Interviewer: One lysine on our target, a MarR family transcriptional regulator, sits near the end of a helix, where the starting antibody Fv meets it with both a salt bridge and hydrogen bonds.

The target sequence is: MRSPTDARLAVLRELARDHVGDITTRMVQQLYVSKFGPGDWHDKARQDLAQLTGEGLLICDDTDPGRRVHRFNHAKGGHVHG

The starting binder is: VH: QVQLQESGPGLVKPSETLSLTCTVSGFSMDTADWHWVRQAPGKGLEWLGVIYARGATVYNTPFTSRLTISVDTSKNQFSLKLSSVTAADTAVYYCARSFLTYLQHWGQGTLVTVSS VL: EIVLTQSPDFQSVTPKEKVTITCRASQSVGIYLHWYQQKPDQSPKLLIKHASTLVSGIPSRFSGSGSGTDFTLTINSLEAEDAATYYCQQLNLGRVTFGQGTKLEIK

Computed backbone of the complex, before any changes:
């Protein structure tokens, strides 16, 4: 059985591979509420997004102040433009 | 690939318990969430409930007093028991698998008729 | 509970027409709204996940759009095999709901 953190990361990895476009902390919070029930998911969502960015699965774009977004890293996890 | 197959009696008498099993192949039970959905003849899809990979269950509100969903990981099966059935419970019953928020894999469905 | 309301309930359509089906959620579901096709005597088949992501193997004439509460499934240039019932679906707080369905028939 996966730990609670491993269960969240598994769900987030799948979202990252499935979703076309930007991933925001709010999208991840909504996913965790949907999958794991009510809770204070903001910090866990940020932590998990940072975890996957550190692993190279996601790329973080924080050029717009107050609106940090992530997206799947095609160079690491799939086909890329040469 | 993942396959799901429903099995159980196609005819159940009123007031008795409807009992179905879904057999899963291609994935371990503890890696996904397992749903029951039904469809009365000519009607829409009605979600009954789910058993999560970690073992917790959530039932659709009208069914909370009559429905039990359970899992047997050693047999790669999960089951439905719906007690005190009436003709209104006549439907095609589907089992389904999800990991995120959508149901990607479905069984073929099995018709259960509630009749004297 | 989140209620999903589809429009229309039924539509008779001509091949090669553009068909639009809507789904309205009673509360925001973000992007977590999904579309299924069900042909007679068959299991539902997932067409679109996350509002707009086309599932592998589904023809490109299908597309989805929307976020929050208002969502649209579009069939661009309908084919005869697209005659089916279409459902939207969401999952929130561990609970799934489906829309009531939209039946498309060929004229």
């Amino acid at each position: 059985m996966r730990s609670p953190t491993d269960a969240r990361l598994a769900v987030l990895r799948e979202l990252a591979r499935d979703h076309v476009g930007d991933i925001t902390t709010r999208m991840v919070q909504q996913l965790y509420v949907s999958k794991f029930g009510p809770g204070d998911w903001h910090d866990k969502a940020r932590q998990d997004l940072a975890q996957l960015t550190g692993e190279g699965l996601l790329i973080c774009d924080d050029t717009d102040p107050g609106r940090r977004v992530h997206r799947f890293n095609h160079a690491k996890g799939g086909h890329v433009h040469g | 690939q993942v396959q799901l197959q429903e099995s159980g009696p196609g005819l159940v008498k009123p007031s008795e318990t409807l009992s179905l099993t879904c057999t899963v192949s291609g994935f371990s039970m503890d890696t996904a969430d397992w749903h029951w959905v039904r469809q009365a003849p000519g009607k829409g899809l009605e979600w009954l409930g789910v058993i999560y990979a970690r073992g917790a269950t959530v039932y659709n509100t009208p069914f909370t007093s009559r429905l039990t969903i359970s899992v047997d990981t050693s047999k790669n099966q999960f089951s439905l028991k719906l007690s005190s059935v009436t003709a209104a419970d006549t439907a095609v019953y589907y089992c389904a698998r999800s990991f995120l928020t959508y149901l990607q894999h479905w069984g073929q469905g099995t018709l259960v008729t509630v009749s004297s | 509970e989140i209620v999903l309301t589809q429009s229309p309930d039924f539509q008779s359509v001509t091949p090669k027409e553009k068909v639009t089906i809507t789904c309205r959620a009673s509360q925001s579901v973000g992007i977590y709204l999904h579309w299924y096709q069900q042909k007679p005597d068959q299991s539902p088949k997932l067409l679109i996940k996350h509002a707009s992501t086309l599932v592998s193997g589904i023809p490109s004439r299908f597309s989805g759009s929307g976020s929050g509460t208002d969502f649209t499934l579009t069939i661009n240039s309908l084919e005869a095999e697209d005659a089916a019932t279409y459902y939207c679906q969401q999952l929130n707080l561990g609970r799934v709901t489906f829309g009531q369905g939209t039946k498309l028939e060929i004229k």

How should we read the designs?

Designer: Every structure and binding outcome here is computed rather than measured. That lysine is target Lys35, and its salt bridge is with heavy Asp33. Binder residues are labelled heavy or light and numbered sequentially along each chain. Each design is compared with the best so far, the template.

Interviewer: Does light Thr53Val strengthen binding?

Designer: No, predicted binding stays about the same. In CDR-L2, threonine grazes target Asp18 and Val20, while valine rests against Val20. That small nonpolar contact seems to add little, so the template stays.

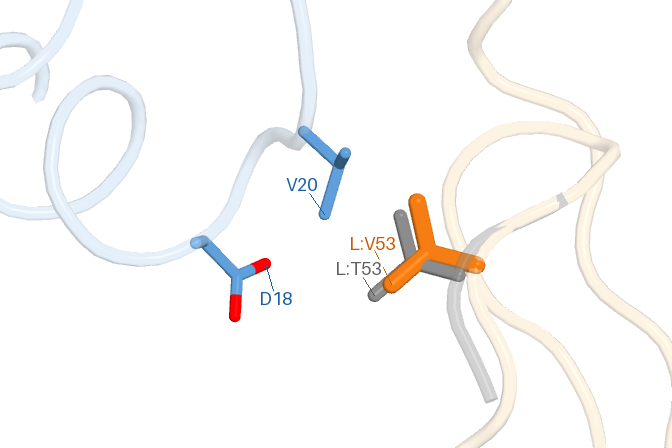
Light Thr53Val, with the old side chain in gray, the new one in orange, and target Asp18 and Val20 in blue. Here and below, any dashes link polar atoms that lie close in one sampled model; the discussion ignores those that don't recur across predictions.

Interviewer: Suppose someone swaps in light Tyr32Arg. Is that an upgrade?

Designer: No, a large predicted downgrade. This CDR-L1 tyrosine lies against target Gln30 and Leu31 and hydrogen bonds to the backbone of Met27. Arginine gives no reliable pose. A flexible, charged chain probably replaces a flat ring poorly on this largely nonpolar patch.

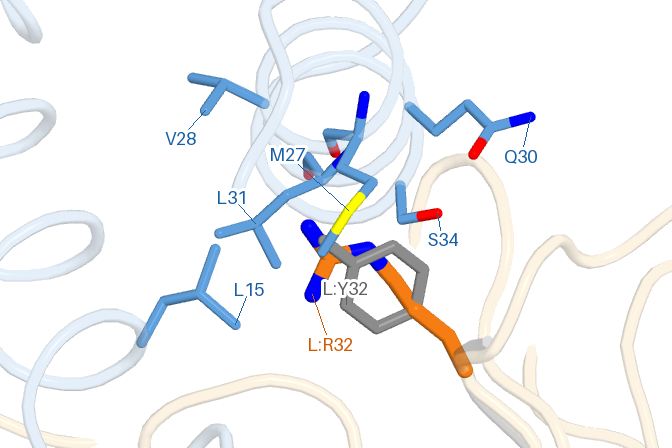
Light Tyr32Arg laid onto the template's pose, near target Met27, Gln30 and Leu31.

Interviewer: In the model, does light Ile31Ser tighten or loosen the complex?

Designer: It loosens the modelled complex. This CDR-L1 isoleucine only brushes target His19 and Met27, and the serine design has no dependable pose, so contacts hardly explain the loss. Its nonpolar bulk may support the loop.

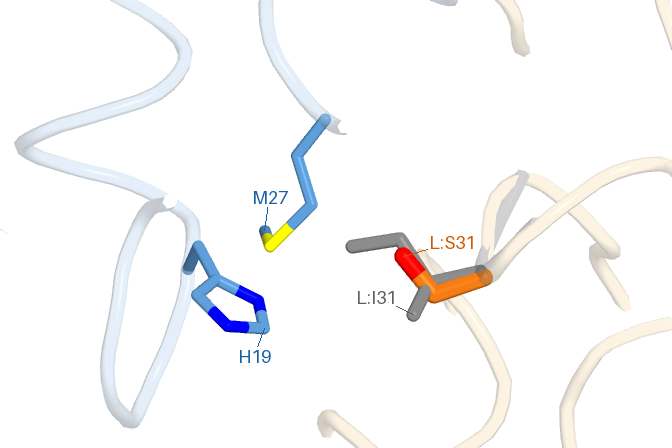
Light Ile31Ser laid onto the template's pose, near target His19 and Met27.

Interviewer: Do heavy Asp33Tyr and Arg54Asp, with light Ile31Asn and Gly94His, strengthen binding?

Designer: No, predicted binding gets far weaker. In the template, heavy Asp33 pairs with target Lys35, and heavy Arg54 touches target Met1 and bonds to the backbone of Arg2. Light Gly94 shares a backbone hydrogen bond with target Ser34, while light Ile31 is peripheral. No clear pose emerges. Losing the salt bridge could hurt, but the mutations' effects cannot be separated.

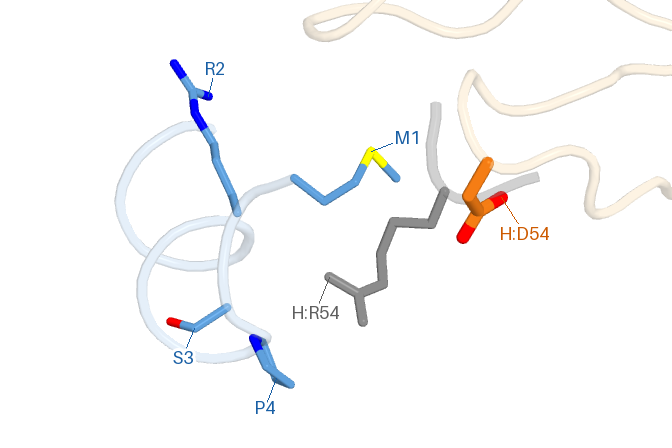
Heavy Arg54Asp laid onto the template's pose, near target Met1, Arg2, Ser3 and Pro4.

Interviewer: Would light Tyr32His be an upgrade?

Designer: No, a steep downgrade in the prediction. The binder can no longer be placed with confidence. Histidine is aromatic, but its smaller, more polar ring probably cannot cover target Gln30 and Leu31 as tyrosine does.

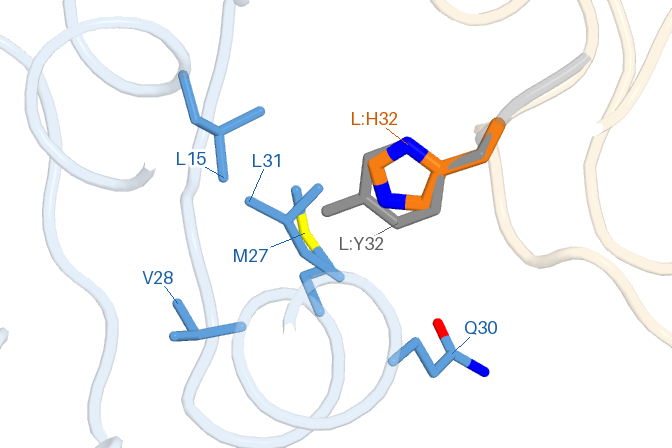
Light Tyr32His laid onto the template's pose, near target Met27, Gln30 and Leu31.

Interviewer: Does light Leu91Gly tighten or loosen the complex?

Designer: It greatly loosens the modelled complex. This CDR-L3 leucine presses against target Ser34 and hydrogen bonds to it through its own backbone. With glycine the pose is uncertain, plausibly because the packing is gone and the loop is more flexible.

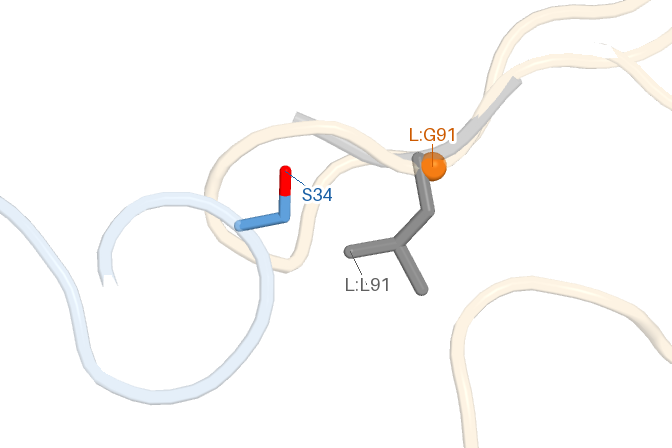
Light Leu91Gly laid onto the template's pose, near target Ser34.

Interviewer: Does heavy Leu100Ile, together with light Ile31Ser, Val55Gln and Leu91Thr, strengthen binding?

Designer: No, computed binding gets much weaker. Heavy Leu100, in CDR-H3, lies against target Val11, Glu14 and Asp18, and light Leu91 against target Ser34, while light Val55 has no steady contact. The new design has no trustworthy pose. Light Ile31Ser already hurts alone, but the others' shares are unclear.

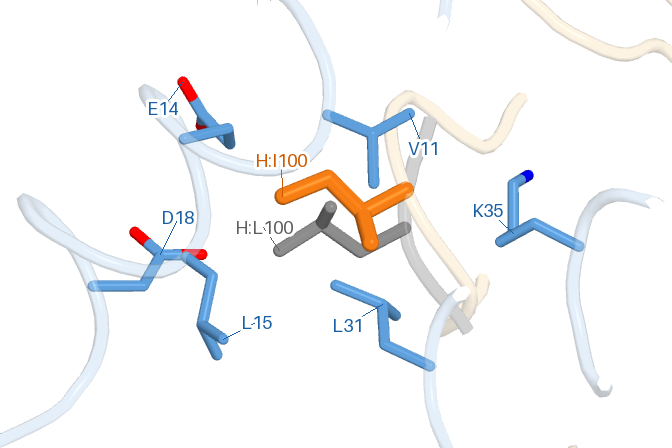
Heavy Leu100Ile laid onto the template's pose, near target Val11, Glu14, Asp18 and Lys35.

Interviewer: Suppose heavy Leu100Ile goes in alone. Is that an upgrade?

Designer: No, more of a wash in the model. Isoleucine keeps the backbone bond that leucine makes to target Lys35 and trades Val11 for Leu15 and Leu31. Neighbouring heavy Phe99 loses its contacts with target Ala10, Val11 and Lys35. Gains and losses appear to cancel, and the starting design remains the template.

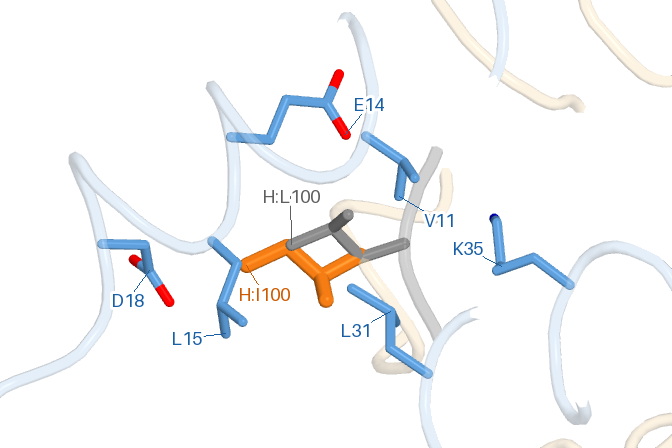
Heavy Leu100Ile with target Val11, Glu14, Leu15, Asp18, Leu31 and Lys35.

Interviewer: Does light Tyr32Phe tighten or loosen the complex?

Designer: It tightens the modelled complex and becomes the template. Without the hydroxyl, the bond to target Met27 disappears, but the ring now packs against Met27 as well as Gln30 and Leu31. Elsewhere, light His50 gains a hydrogen bond to target His19, while heavy Arg54 and Thr101 lose some packing. Taken with arginine and histidine, this suggests the patch values a large nonpolar ring above a hydrogen bond.

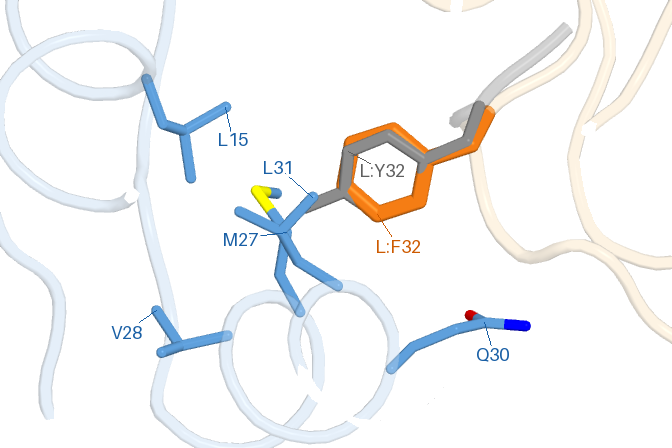
Light Tyr32Phe with target Leu15, Met27, Gln30 and Leu31.

Interviewer: Does light Ser28Thr strengthen binding?

Designer: No, predicted binding is about the same. This CDR-L1 serine scarcely reaches target Gln30, and threonine makes no lasting contact, so the extra methyl seems to have nothing to meet. Serine stays.

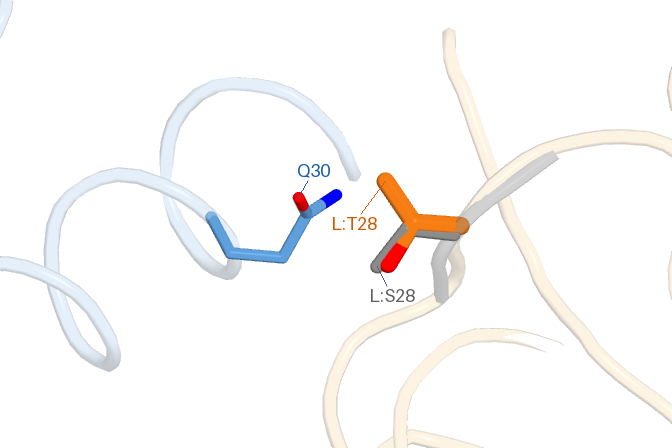
Light Ser28Thr with target Gln30.

Interviewer: Would light Leu93Thr be an upgrade?

Designer: Yes, a predicted upgrade, and it is carried forward. In CDR-L3, leucine touches target Gly37 and Pro38 and shares a backbone hydrogen bond with Ser34. Threonine gives up Pro38 but adds a backbone bond with target Val33, so its branched side chain may favor a helpful loop shape. Heavy Phe99 also trades its contacts with target Ala10, Val11 and Lys35 for Asp18.

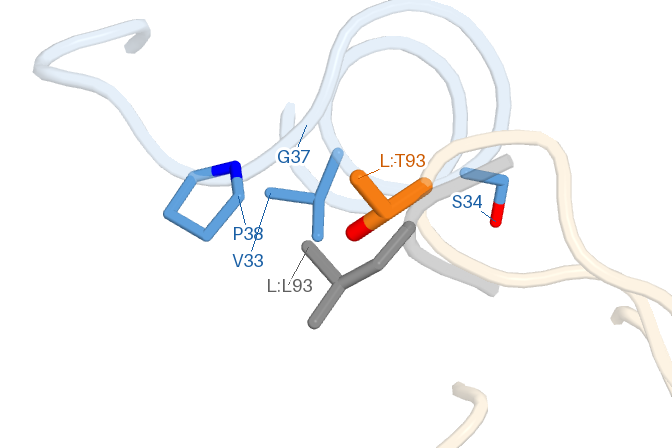
Light Leu93Thr with target Val33, Ser34, Gly37 and Pro38.

Interviewer: Does heavy Ala32Asn tighten or loosen the complex?

Designer: It loosens the computed complex, so alanine stays. Neither residue at this CDR-H1 position steadily touches the target, so any effect is probably indirect. Heavy Phe99 returns to its earlier contacts, heavy Leu100 loses target Leu15, and light His50 loses a hydrogen bond to target Asp18.

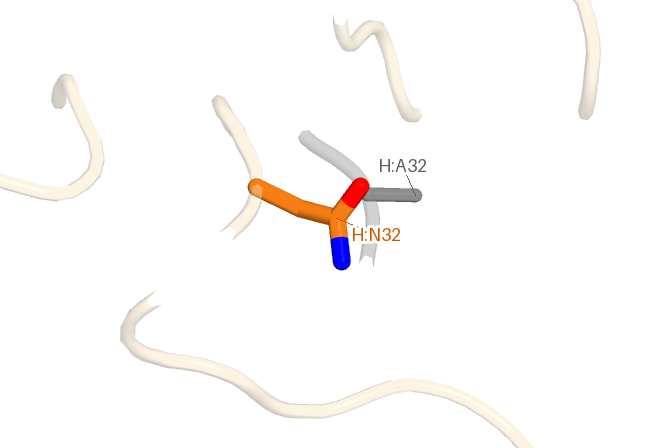
Heavy Ala32Asn, with no target residue close enough to draw.

Interviewer: Does light Gly30Asn strengthen binding?

Designer: No, predicted binding hardly moves. Glycine skims target Gln30, whereas asparagine settles against Met27 and Gln30. However, light His50 loses hydrogen bonds to target Asp18 and His19, which may offset the gain. The template is unchanged.

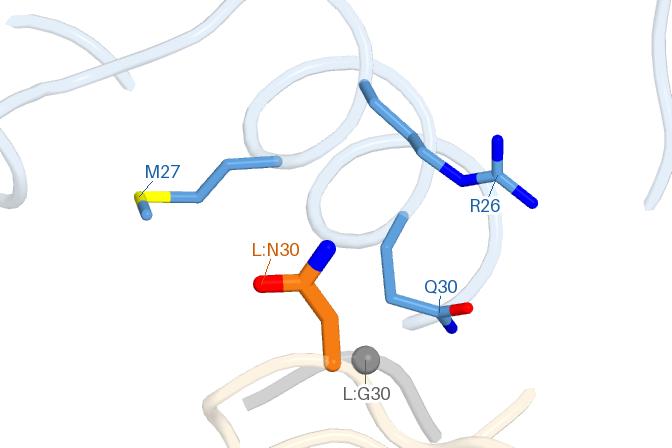
Light Gly30Asn with target Arg26, Met27 and Gln30.

Interviewer: Suppose someone swaps in heavy Tyr102Gln. Is that an upgrade?

Designer: No, the prediction is a wash, and tyrosine stays. This CDR-H3 tyrosine both packs against target Asp18 and hydrogen bonds to it. Glutamine keeps only the bond, suggesting that a donor can do the job without a ring.

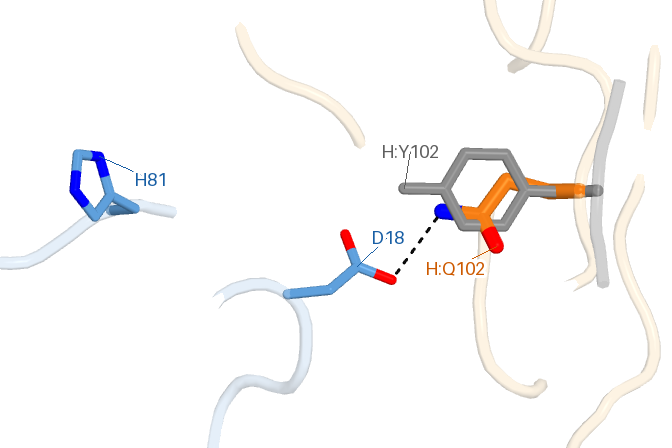
Heavy Tyr102Gln with target Asp18 and His81.

Interviewer: Does heavy Thr101Leu, with light Phe32Val, Asn92Asp and Gly94Ser, tighten or loosen the complex?

Designer: It loosens the modelled complex severely. In the template, light Phe32 covers target Leu15, Met27, Gln30 and Leu31. Heavy Thr101 and light Asn92 make faint contacts around target Ser34, to which light Gly94 bonds. No convincing pose remains. Losing the ring would fit the other results at light position 32, but no mutation is isolated here.

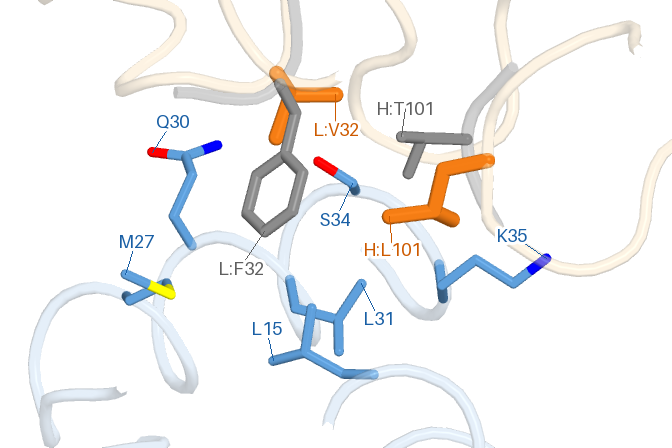
Light Phe32Val and heavy Thr101Leu laid onto the template's pose, near target Met27, Leu31, Ser34 and Lys35.

Interviewer: Do light Gly30Asn, Thr53Val, Thr93Leu and Gly94Gln together strengthen binding?

Designer: Yes, they strengthen predicted binding, and all four enter the template. Light Gln94 keeps glycine's backbone bond with target Ser34, adds a hydrogen bond to the backbone of Lys35, and lies against Lys35 and Phe36. Light Leu93 exchanges threonine's backbone bonds for wider packing on target Val33, Gly37 and Pro38. Light Asn30 meets target Met27 and Gln30, while light Val53 eases away from target Val20.

Glutamine is a tempting explanation, since the mutations at light 30 and 53 are neutral alone and leucine at 93 trails threonine on its own. But no design isolates it, so the credit belongs to the combination.

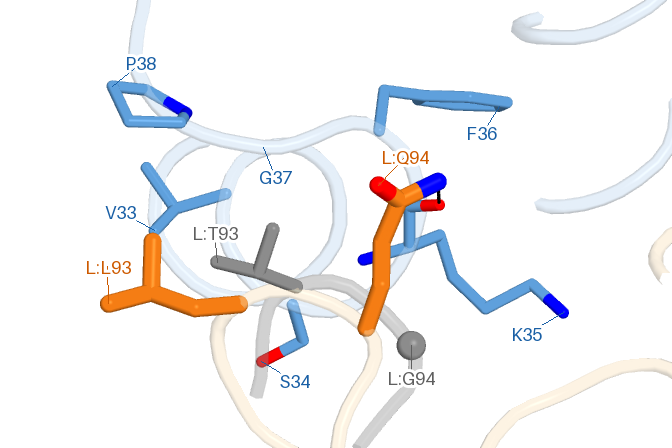
Light Thr93Leu and Gly94Gln with target Val33, Ser34, Lys35, Phe36, Gly37 and Pro38.

Interviewer: Which design comes out best overall?

Designer: That one, which is predicted to bind far better than the start. It carries light Gly30Asn, Tyr32Phe, Thr53Val and Gly94Gln, with light position 93 back at leucine.

Its sequence is: VH: QVQLQESGPGLVKPSETLSLTCTVSGFSMDTADWHWVRQAPGKGLEWLGVIYARGATVYNTPFTSRLTISVDTSKNQFSLKLSSVTAADTAVYYCARSFLTYLQHWGQGTLVTVSS VL: EIVLTQSPDFQSVTPKEKVTITCRASQSVNIFLHWYQQKPDQSPKLLIKHASVLVSGIPSRFSGSGSGTDFTLTINSLEAEDAATYYCQQLNLQRVTFGQGTKLEIK

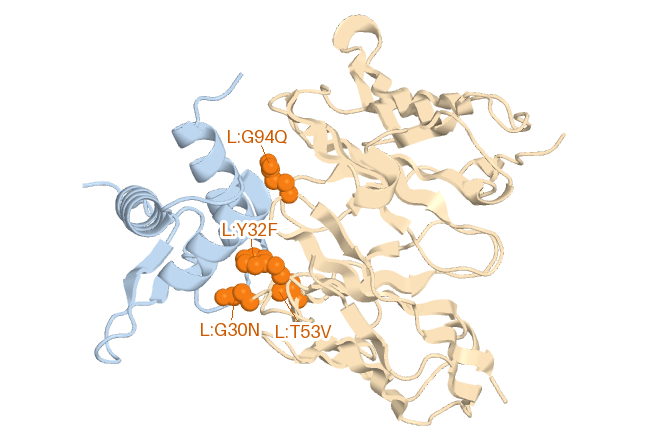
The whole final complex, with the target in pale blue, the binder in pale orange, and side chains that differ from the start as orange spheres.

Interviewer: What does this target want from a binder?

Designer: The predictions favor a large nonpolar ring at light 32, with phenylalanine the best tried, against target Leu15, Met27, Gln30 and Leu31. They also favor keeping the nonpolar bulk of light Ile31 and Leu91. Light CDR-L3 follows target Val33 through Pro38 with backbone bonds and packing, and glutamine fits at light 94, at least in combination.

Heavy Phe99 and Leu100 cover the helix around target Val11 and Glu14, with isoleucine serving about as well at 100. Target Lys35 pairs with acidic heavy Asp33, and target Asp18 with basic light Lys49, though neither salt bridge is tested alone. Asp18 also takes a hydrogen bond from heavy 102, whether tyrosine or glutamine.

The predictions argue against charged or smaller polar residues at light 32, serine at light 31, glycine at light 91 and asparagine at heavy 32. They favor a well-covered nonpolar patch with polar partners around it.